# Mutating a minibinder against a cyanobacterial DUF5331 protein

The target is a DUF5331 domain-containing protein from Cyanophyceae.

Target sequence: MAAFEEFKGTLRNTWLEYVRNHRPWLEVYLKQRGFKTGDNGRRPDAGLILGVVTMAAPQLLDMLPTFFKLSQGNPDAIIDALDLNFDPFKELAKPVAQLPESSAPSEDKPVVESPHF

Starting binder: NDFDEIVEYVKRQDNDEVLEFYIEIVEAFIKYYSKDAKDKDVSKEDKEHIKELKELLKKFLRIKKEREAKN

Computed backbone of the complex, before any changes:
Amino acid sequence: MAAFEEFKGTLRNTWLEYVRNHRPWLEVYLKQRGFKTGDNGRRPDAGLILGVVTMAAPQLLDMLPTFFKLSQGNPDAIIDALDLNFDPFKELAKPVAQLPESSAPSEDKPVVESPHF
Amino acid sequence: NDFDEIVEYVKRQDNDEVLEFYIEIVEAFIKYYSKDAKDKDVSKEDKEHIKELKELLKKFLRIKKEREAKN
């Protein structure tokens, strides 16, 4: 059991790190595009997710032809089988699940290099 | 069918970790499609695909059994 679960865990970490580093544009993108997830969230299309995670996972790149045969060409089936079909912003919020702003609408937090200045 | 090449690859690999990895992958796809099959929108083609995935899984489990019997 460990090899496949470990493989999926590596992909999940790669994906979440990408999302963390790309938050400013991905948040805007998902307001206009994206797919509903089972956790009542949104995610990018499966092609973006696969493109990102294959950059860090040569084993996934080698397996993609097989995955597409098993999924009848459906990349949504692939990311679900790999446990990547979730809202990444909901997952990232768990480590910093206190209010993104304080109860007061303070937007000048020094930790945020936000364009809302 | 399209899965024959996958089966032949797994047979040629003398590697139980590869076999187990493929079993888990096929099980994950069966789980995905079986969840959709409970929806009344599931096409006849999707139901046939689930059957084909289950047949592929049976072939992999047969290979696993045969390899265990040779130990």

All structures and binding effects here are computed predictions, untested by experiment.

## Step 1: Glu24Met/Tyr32Phe/Lys40Arg

On binder helix 2, Glu24 rests against target Met1 and Phe4, and Tyr32 against target Ala77 and Asp80. Loop residue Lys40 has no steady partner. Honestly, the mutant looks like a step backward in predicted binding from the reference, the best design so far. Met24 lets go of target Met1, while Phe32 adds target Asp76. Stripping the hydroxyl from a ring beside two aspartates may be unfavorable.

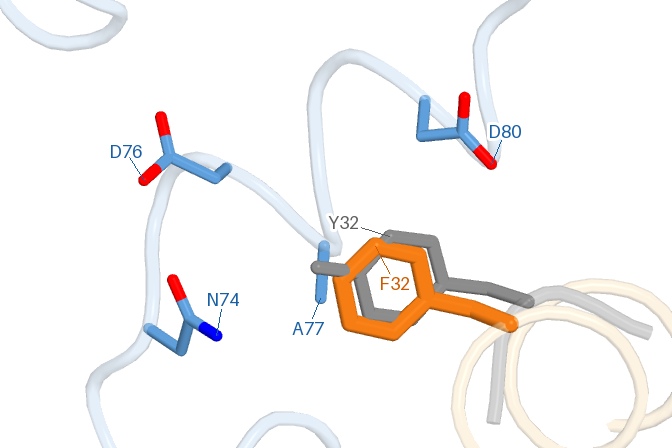
Tyr32Phe near target Asp76, Ala77 and Asp80, with the old side chain gray, the new one orange and target residues blue. Only one of the repeated predictions is pictured each time, with dashes for its possible hydrogen bonds; some don't hold up in repeat predictions, and the text doesn't count them.

## Step 2: Phe21Leu/Val26Phe/Ala28Leu

Along helix 2, Phe21 covers target Ala3, Phe4 and Phe7, Val26 grazes target Leu70, and Ala28 meets target Ala81. This variant is predicted to be a far weaker binder than the reference. No reliable bound arrangement emerges. Losing a ring while enlarging two small side chains could spoil the helix's fit.

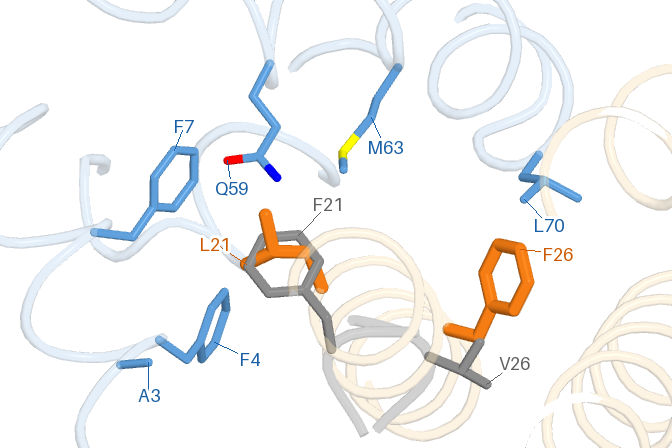
Phe21Leu and Val26Phe with target Ala3, Phe4, Phe7 and Leu70.

## Step 3: Phe3Arg/Glu24Met/Phe29Trp

Binder loop residue Phe3 touches target Leu70, and Glu24 touches target Met1 and Phe4. Phe29, on helix 2, nestles among target Phe67, Leu70, Ser71, Ala77, Ile78 and Ala81. The modeled interaction loses strength against the reference. Trp29 hydrogen-bonds to the target's Ala77 backbone but gives up Ile78 and Ala81, suggesting it is too bulky. Arg3 only skims Leu70, Met24 again loses Met1, and binder Glu5 loses its salt bridge to target Lys69.

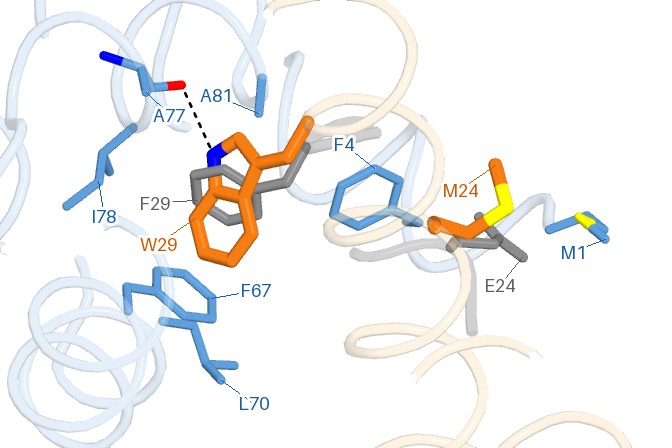
Phe29Trp and Glu24Met with target Phe4, Phe67, Ala77 and Ile78.

## Step 4: Tyr32Phe/His49Ala

Binder Tyr32 lies against target Ala77 and Asp80. His49, on helix 3, hydrogen-bonds to target Gln72 and the Leu70 backbone. Given these mutations, the variant is expected to fall short of the reference in binding. Phe32 again reaches Asp76, while Ala49 hardly meets Gln72. Alanine's methyl group cannot hydrogen-bond, a plausible part of the cost.

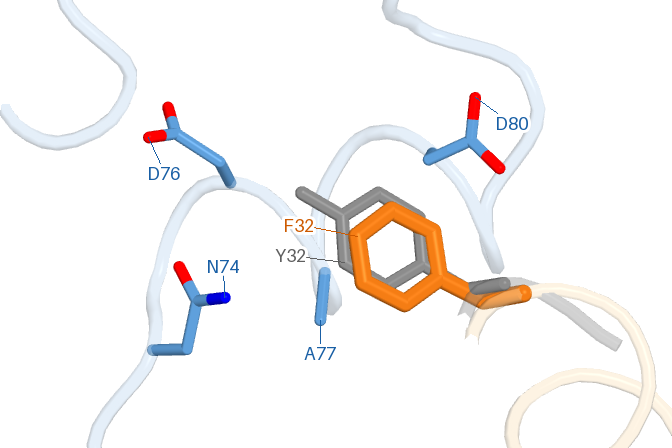
Tyr32Phe beside target Asp76, Ala77 and Asp80.

## Step 5: Asp2Asn/Ile6Val/Ile25Met

Binder loop residue Asp2 has no lasting contact, Ile6 on helix 1 touches target Thr66, and Ile25 on helix 2 touches target Phe4 and Phe67. Relative to the reference, this variant is predicted to bind better, and it becomes the new reference. Asn2 stays free and Val6 keeps Thr66, while Met25 extends to target Ala81 and Leu82. Long, flexible methionine may fill this hydrophobic hollow better than branched isoleucine, though its contribution is not isolated.

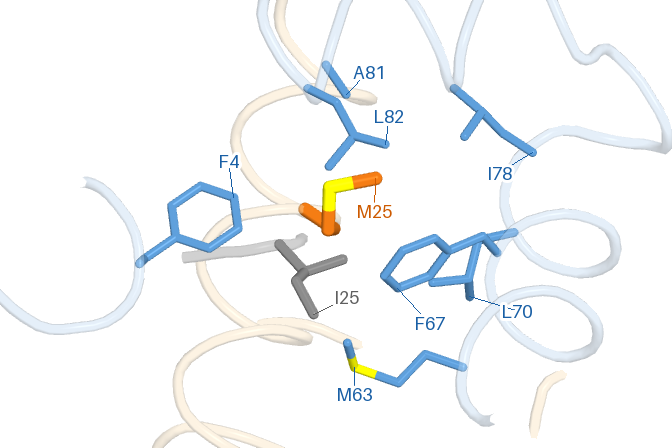
Ile25Met among target Phe4, Phe67, Ala81 and Leu82.

## Step 6: Tyr32Ile/Asp36Glu

On helix 2, Tyr32 contacts target Ala77 and Asp80, while Asp36 has no regular partner. The result is a predicted affinity gain, and both mutations are carried forward. Ile32 trades Ala77 for target Ala81, and Glu36 stays unengaged. Binder Val18 and Val26 now pack against target Met63 and Leu70, respectively, although the Glu5 salt bridge goes. A compact side chain at 32 may let the helix settle closer.

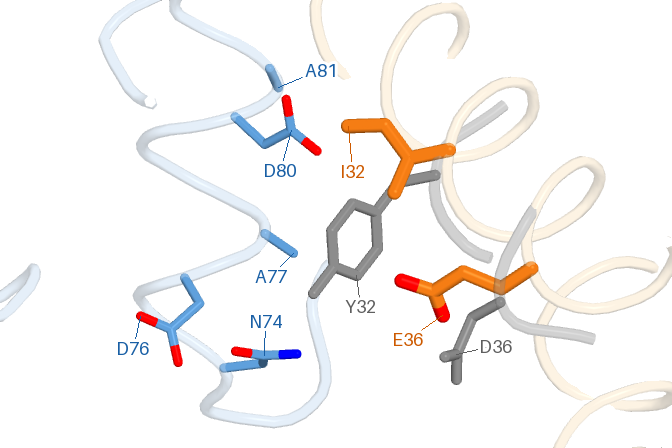
Tyr32Ile and Asp36Glu near target Ala77, Asp80 and Ala81.

## Step 7: Glu17Ile/Ile32Phe/Lys35Arg

On helix 2, Glu17 hydrogen-bonds to target Gln59, Ile32 touches target Asp80 and Ala81, and Lys35 is free. Honestly, predicted binding looks worse than the reference's. Arg35 forms a salt bridge with Asp80, but Ile17 loses the hydrogen bond and Phe32 shifts from Ala81 to target Ala77. The recent Val18 and Val26 contacts vanish too. These losses apparently outweigh the new charge pair.

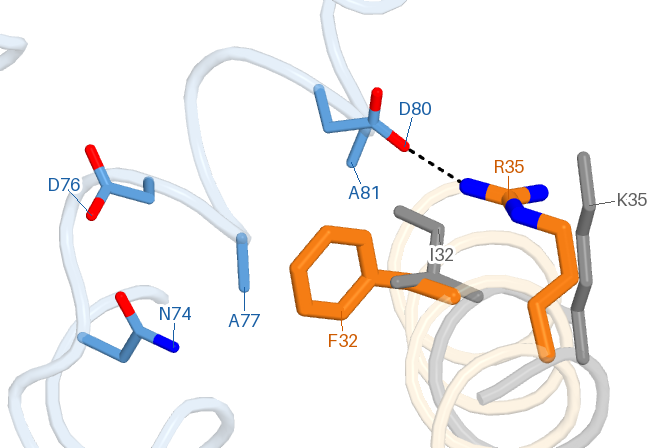
Ile32Phe and Lys35Arg near target Ala77, Asp80 and Ala81.

## Step 8: Val18Lys/Tyr33Phe/Lys70Ala

On helix 2, Val18 touches target Met63 and Tyr33 hydrogen-bonds to the target's Ser71 backbone. Lys70, on helix 3, has no steady contact. This variant is a stronger predicted binder than the reference and replaces it. Lys18 keeps Met63 and adds a salt bridge to target Asp62, Phe33 lies against target Ser71 and Ala77, and Ala70 stays free. Lysine plausibly suits its site by pairing a greasy stem with a charged tip.

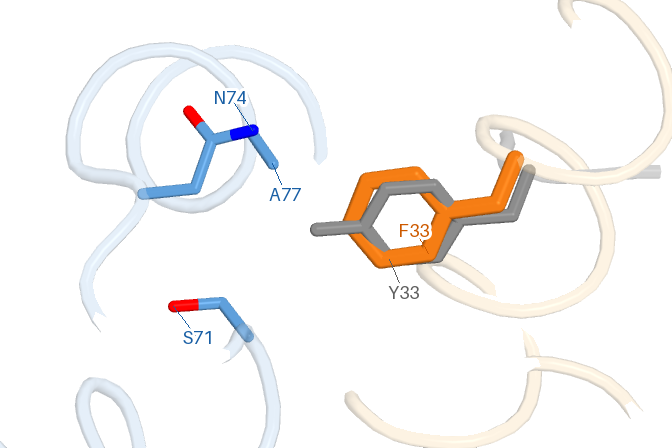
Tyr33Phe beside target Ser71, Asn74 and Ala77.

## Step 9: Asn1Ser/Ile32Phe/His49Ala

The binder's terminal Asn1 brushes target Gln72, and Ile32 touches target Asp80 and Ala81. His49 hydrogen-bonds to the target's Leu70 backbone and rests on Ser71 and Gln72. The computed interaction is weaker than the reference's. Ser1 has no steady contact, Phe32 swaps Ala81 for target Asp76 and Ala77, and Ala49 forfeits the hydrogen bond. Either of the last two changes could be responsible.

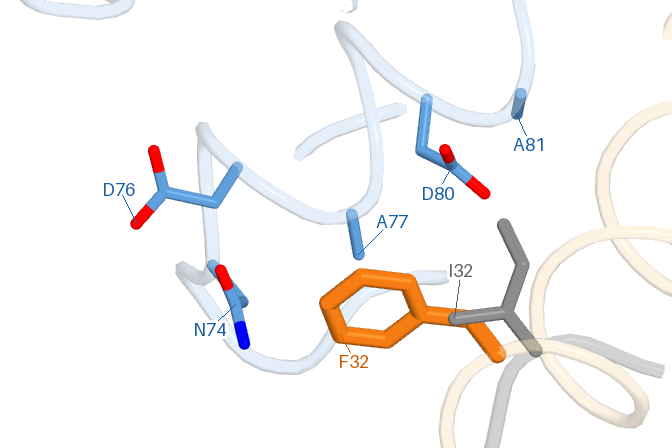
Ile32Phe near target Asp76, Ala77, Asp80 and Ala81.

## Step 10: Phe21Gln/Met25Leu/Ile32Val

Binder Phe21 covers target Ala3, Phe4, Phe7 and Met63. Met25 spans target Phe4, Phe67, Ala81 and Leu82, and Ile32 meets target Asp80 and Ala81. The variant is expected to fall far short of the reference. The binder shifts, breaking the Lys18 salt bridge. Gln21 abandons the hydrophobic patch to hydrogen-bond with target Gln59, Leu25 retains only the two phenylalanines, and Val32 adds target Ala77. Lost nonpolar packing is the likely cause.

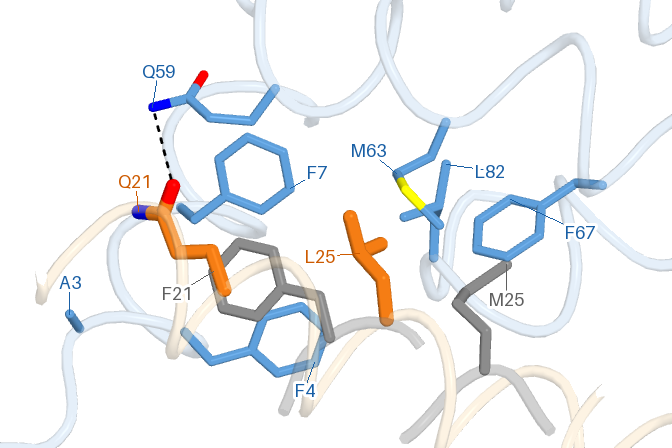
Met25Leu and Phe21Gln with target Phe4, Phe7, Gln59 and Phe67.

## Step 11: Phe21Ser/Met25Ser/His49Trp

Binder Phe21 and Met25 share target Phe4 and cover the surrounding hydrophobic surface, while His49 bonds to the target's Leu70 backbone. Relative to the reference, this variant is predicted to bind much worse. It has no dependable docked position. Two small polar serines would leave that surface poorly covered, and tryptophan may not fit at 49.

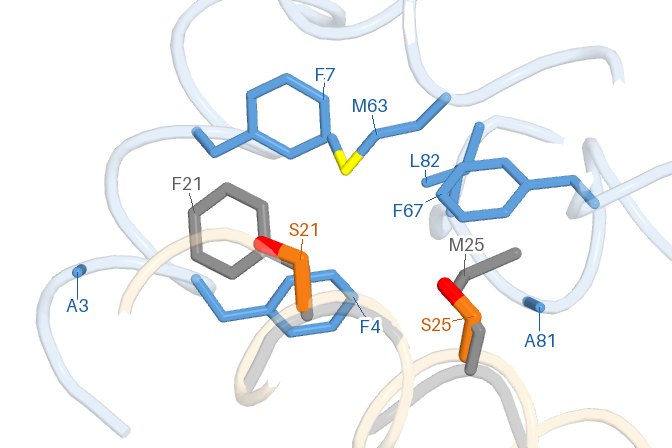
Met25Ser and Phe21Ser, overlaid on the reference's pose, with target Phe4, Phe7 and Phe67.

## Step 12: Glu17Leu/Tyr22Leu/Met25Arg

Binder Glu17 bonds to target Gln59. Tyr22, also on helix 2, lies across target Met63, Thr66 and Phe67, and Met25 fills its hollow. The outcome is a large predicted affinity loss. The complex cannot be modeled with confidence. Burying arginine's charge among nonpolar residues is a likely problem, possibly compounded by losing a ring and a hydrogen bond.

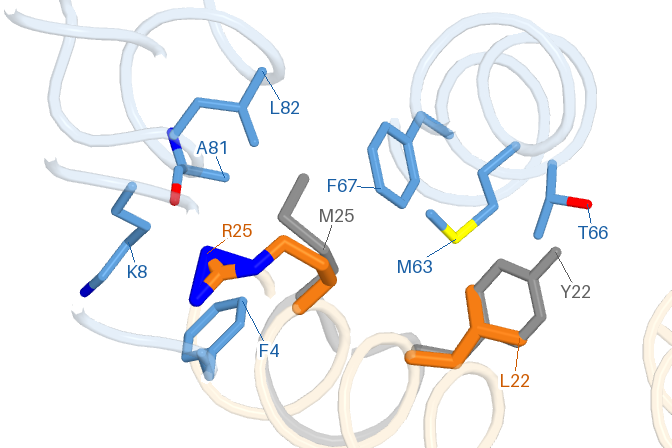
Met25Arg and Tyr22Leu with target Phe4, Met63, Thr66 and Phe67.

## Step 13: Val6Gln/Lys18Tyr/Glu24Phe

Binder Val6 now touches target Lys69, Lys18 engages target Asp62 and Met63, and Glu24 touches target Phe4. Honestly, the mutant looks like a wash in predicted binding, so the reference stays. Gln6 keeps Lys69, Tyr18 hydrogen-bonds to Asp62 while touching target Gln59 and Met63, and Phe24 adds target Met1. Tyrosine may do lysine's double job, although opposing effects could also be canceling.

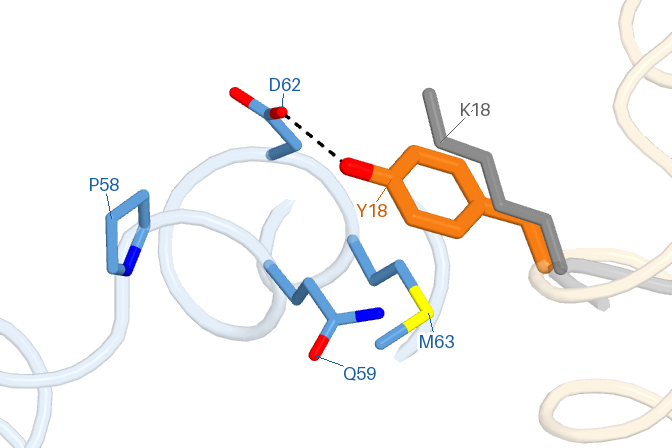
Lys18Tyr beside target Gln59, Asp62 and Met63.

## Step 14: Phe21Tyr/His49Arg/Leu56Asn

Binder Phe21 occupies its hydrophobic patch. On helix 3, His49 bonds to the target's Leu70 backbone, and Leu56 grazes that same residue. This variant is modeled as a weaker binder than the reference. Tyr21 keeps all the ring's partners and Asn56 still grazes Leu70, but Arg49 touches only target Gln72. The missing hydrogen bond may matter, as may the added polarity at 21 and 56.

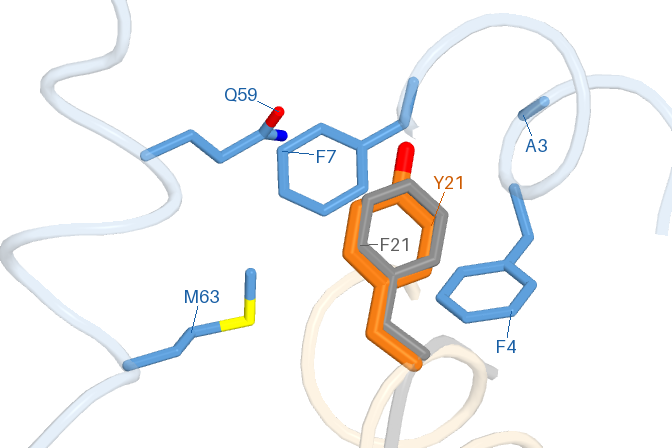
Phe21Tyr against target Ala3, Phe4, Phe7 and Met63.

## Step 15: His49Ala/Lys64Arg

Binder His49 engages target Leu70, Ser71 and Gln72, whereas Lys64, further along helix 3, has no steady partner. The interaction is predicted to lose strength against the reference. Ala49 keeps only a faint touch on Gln72, and Arg64 remains free. With the second mutation making no contact, this is the clearest evidence that histidine's hydrogen bond and packing matter.

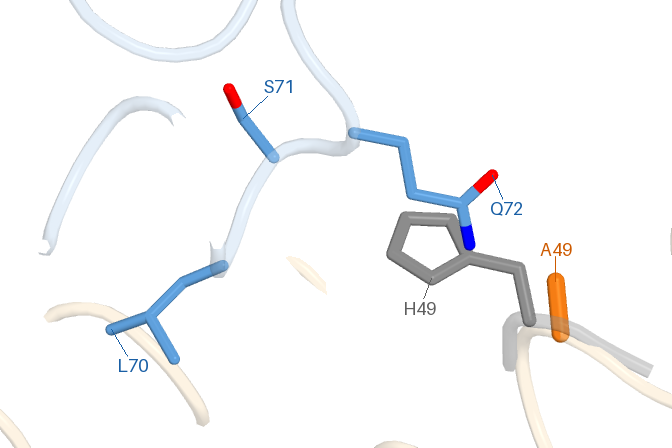
His49Ala beside target Leu70, Ser71 and Gln72.

## Step 16: Phe21Leu/Glu45Tyr

Binder Phe21 contacts target Ala3, Phe4, Phe7 and Met63, while Glu45 on helix 3 is unengaged. Given this pair, binding is expected to fall below the reference's. Leu21 exchanges Ala3 for target Gln59, and Tyr45 finds no partner. Hydrophobicity alone seems insufficient at 21, where a flat ring probably fits the target's phenylalanines better.

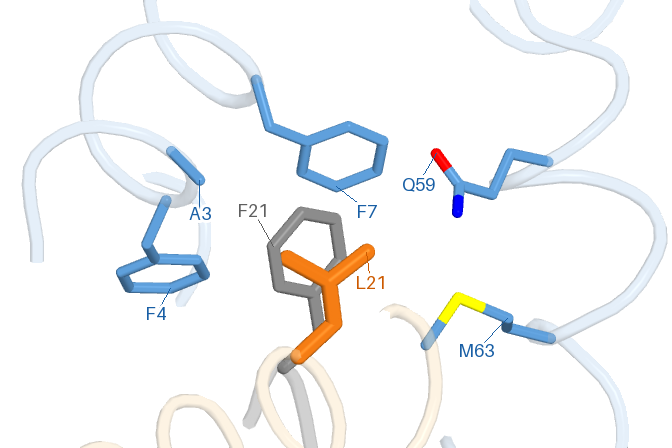
Phe21Leu against target Phe4, Phe7, Gln59 and Met63.

## Step 17: Glu24Met/Ile32Phe/His49Ala

Binder Glu24 touches target Phe4, Ile32 touches target Asp80 and Ala81, and His49 bonds to the target's Leu70 backbone. Relative to the reference, the variant is predicted to bind worse. Met24 adds target Met1, and binder Tyr22 and Phe60 reach target Leu70. However, Phe32 again leaves Ala81 and Ala49 loses the hydrogen bond, which the extra packing apparently cannot offset.

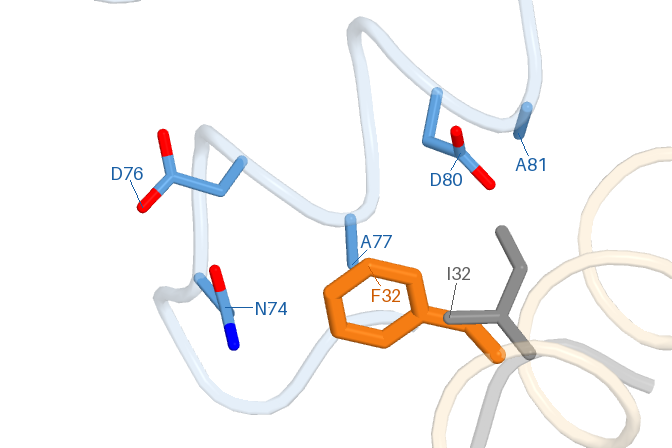
Ile32Phe with target Asp76, Ala77, Asp80 and Ala81.

## Step 18: Phe21Met/Met25Val/Phe33Ser

Binder Phe21 and Met25 cover the hydrophobic surface around target Phe4, and Phe33 rests on target Ser71 and Ala77. Predicted affinity drops sharply. Met21 loses target Ala3 and Phe4, Val25 no longer reaches target Ala81 or Leu82, and Ser33 has no steady contact. Shrinking all three likely leaves helix 2 loosely seated.

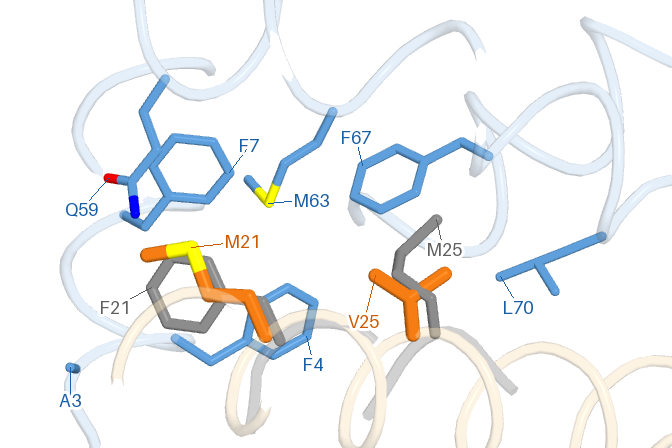
Phe21Met and Met25Val with target Phe4, Phe7, Met63 and Phe67.

## What this target wants

The best design is the step 8 variant, which combines the mutations of steps 5, 6 and 8. Its interface is confidently modeled, and it is predicted to bind far better than the starting design.

Final binder: NNFDEVVEYVKRQDNDEKLEFYIEMVEAFIKIFSKEAKDKDVSKEDKEHIKELKELLKKFLRIKKEREAAN

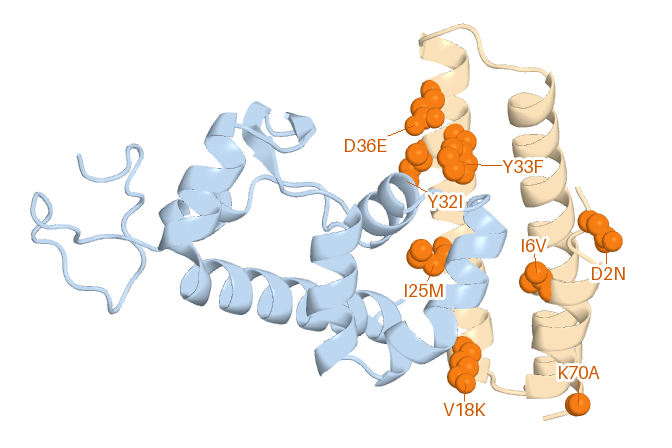
The final complex, with the target pale blue, the binder pale orange and side chains that differ from the start as orange spheres.

The predictions favor a hydrophobic face on binder helix 2. It has phenylalanine at 21 against target Phe4 and Phe7, methionine at 25 reaching target Ala81 and Leu82, and phenylalanine at 29 beside target Leu70 and Ile78. Tyr22 and Phe33 extend this face, and compact isoleucine is preferred at 32.

At the edges, they favor His49 bonding to the target's Leu70 backbone and Glu17 bonding to target Gln59. Position 18 suits lysine, or perhaps tyrosine, which can touch target Met63 while engaging Asp62.

They argue against smaller or more polar residues at 21, short or charged ones at 25, tryptophan at 29, phenylalanine at 32 and replacing His49. Because mutations always came in groups, these preferences are inferences, best supported for Phe21 and His49.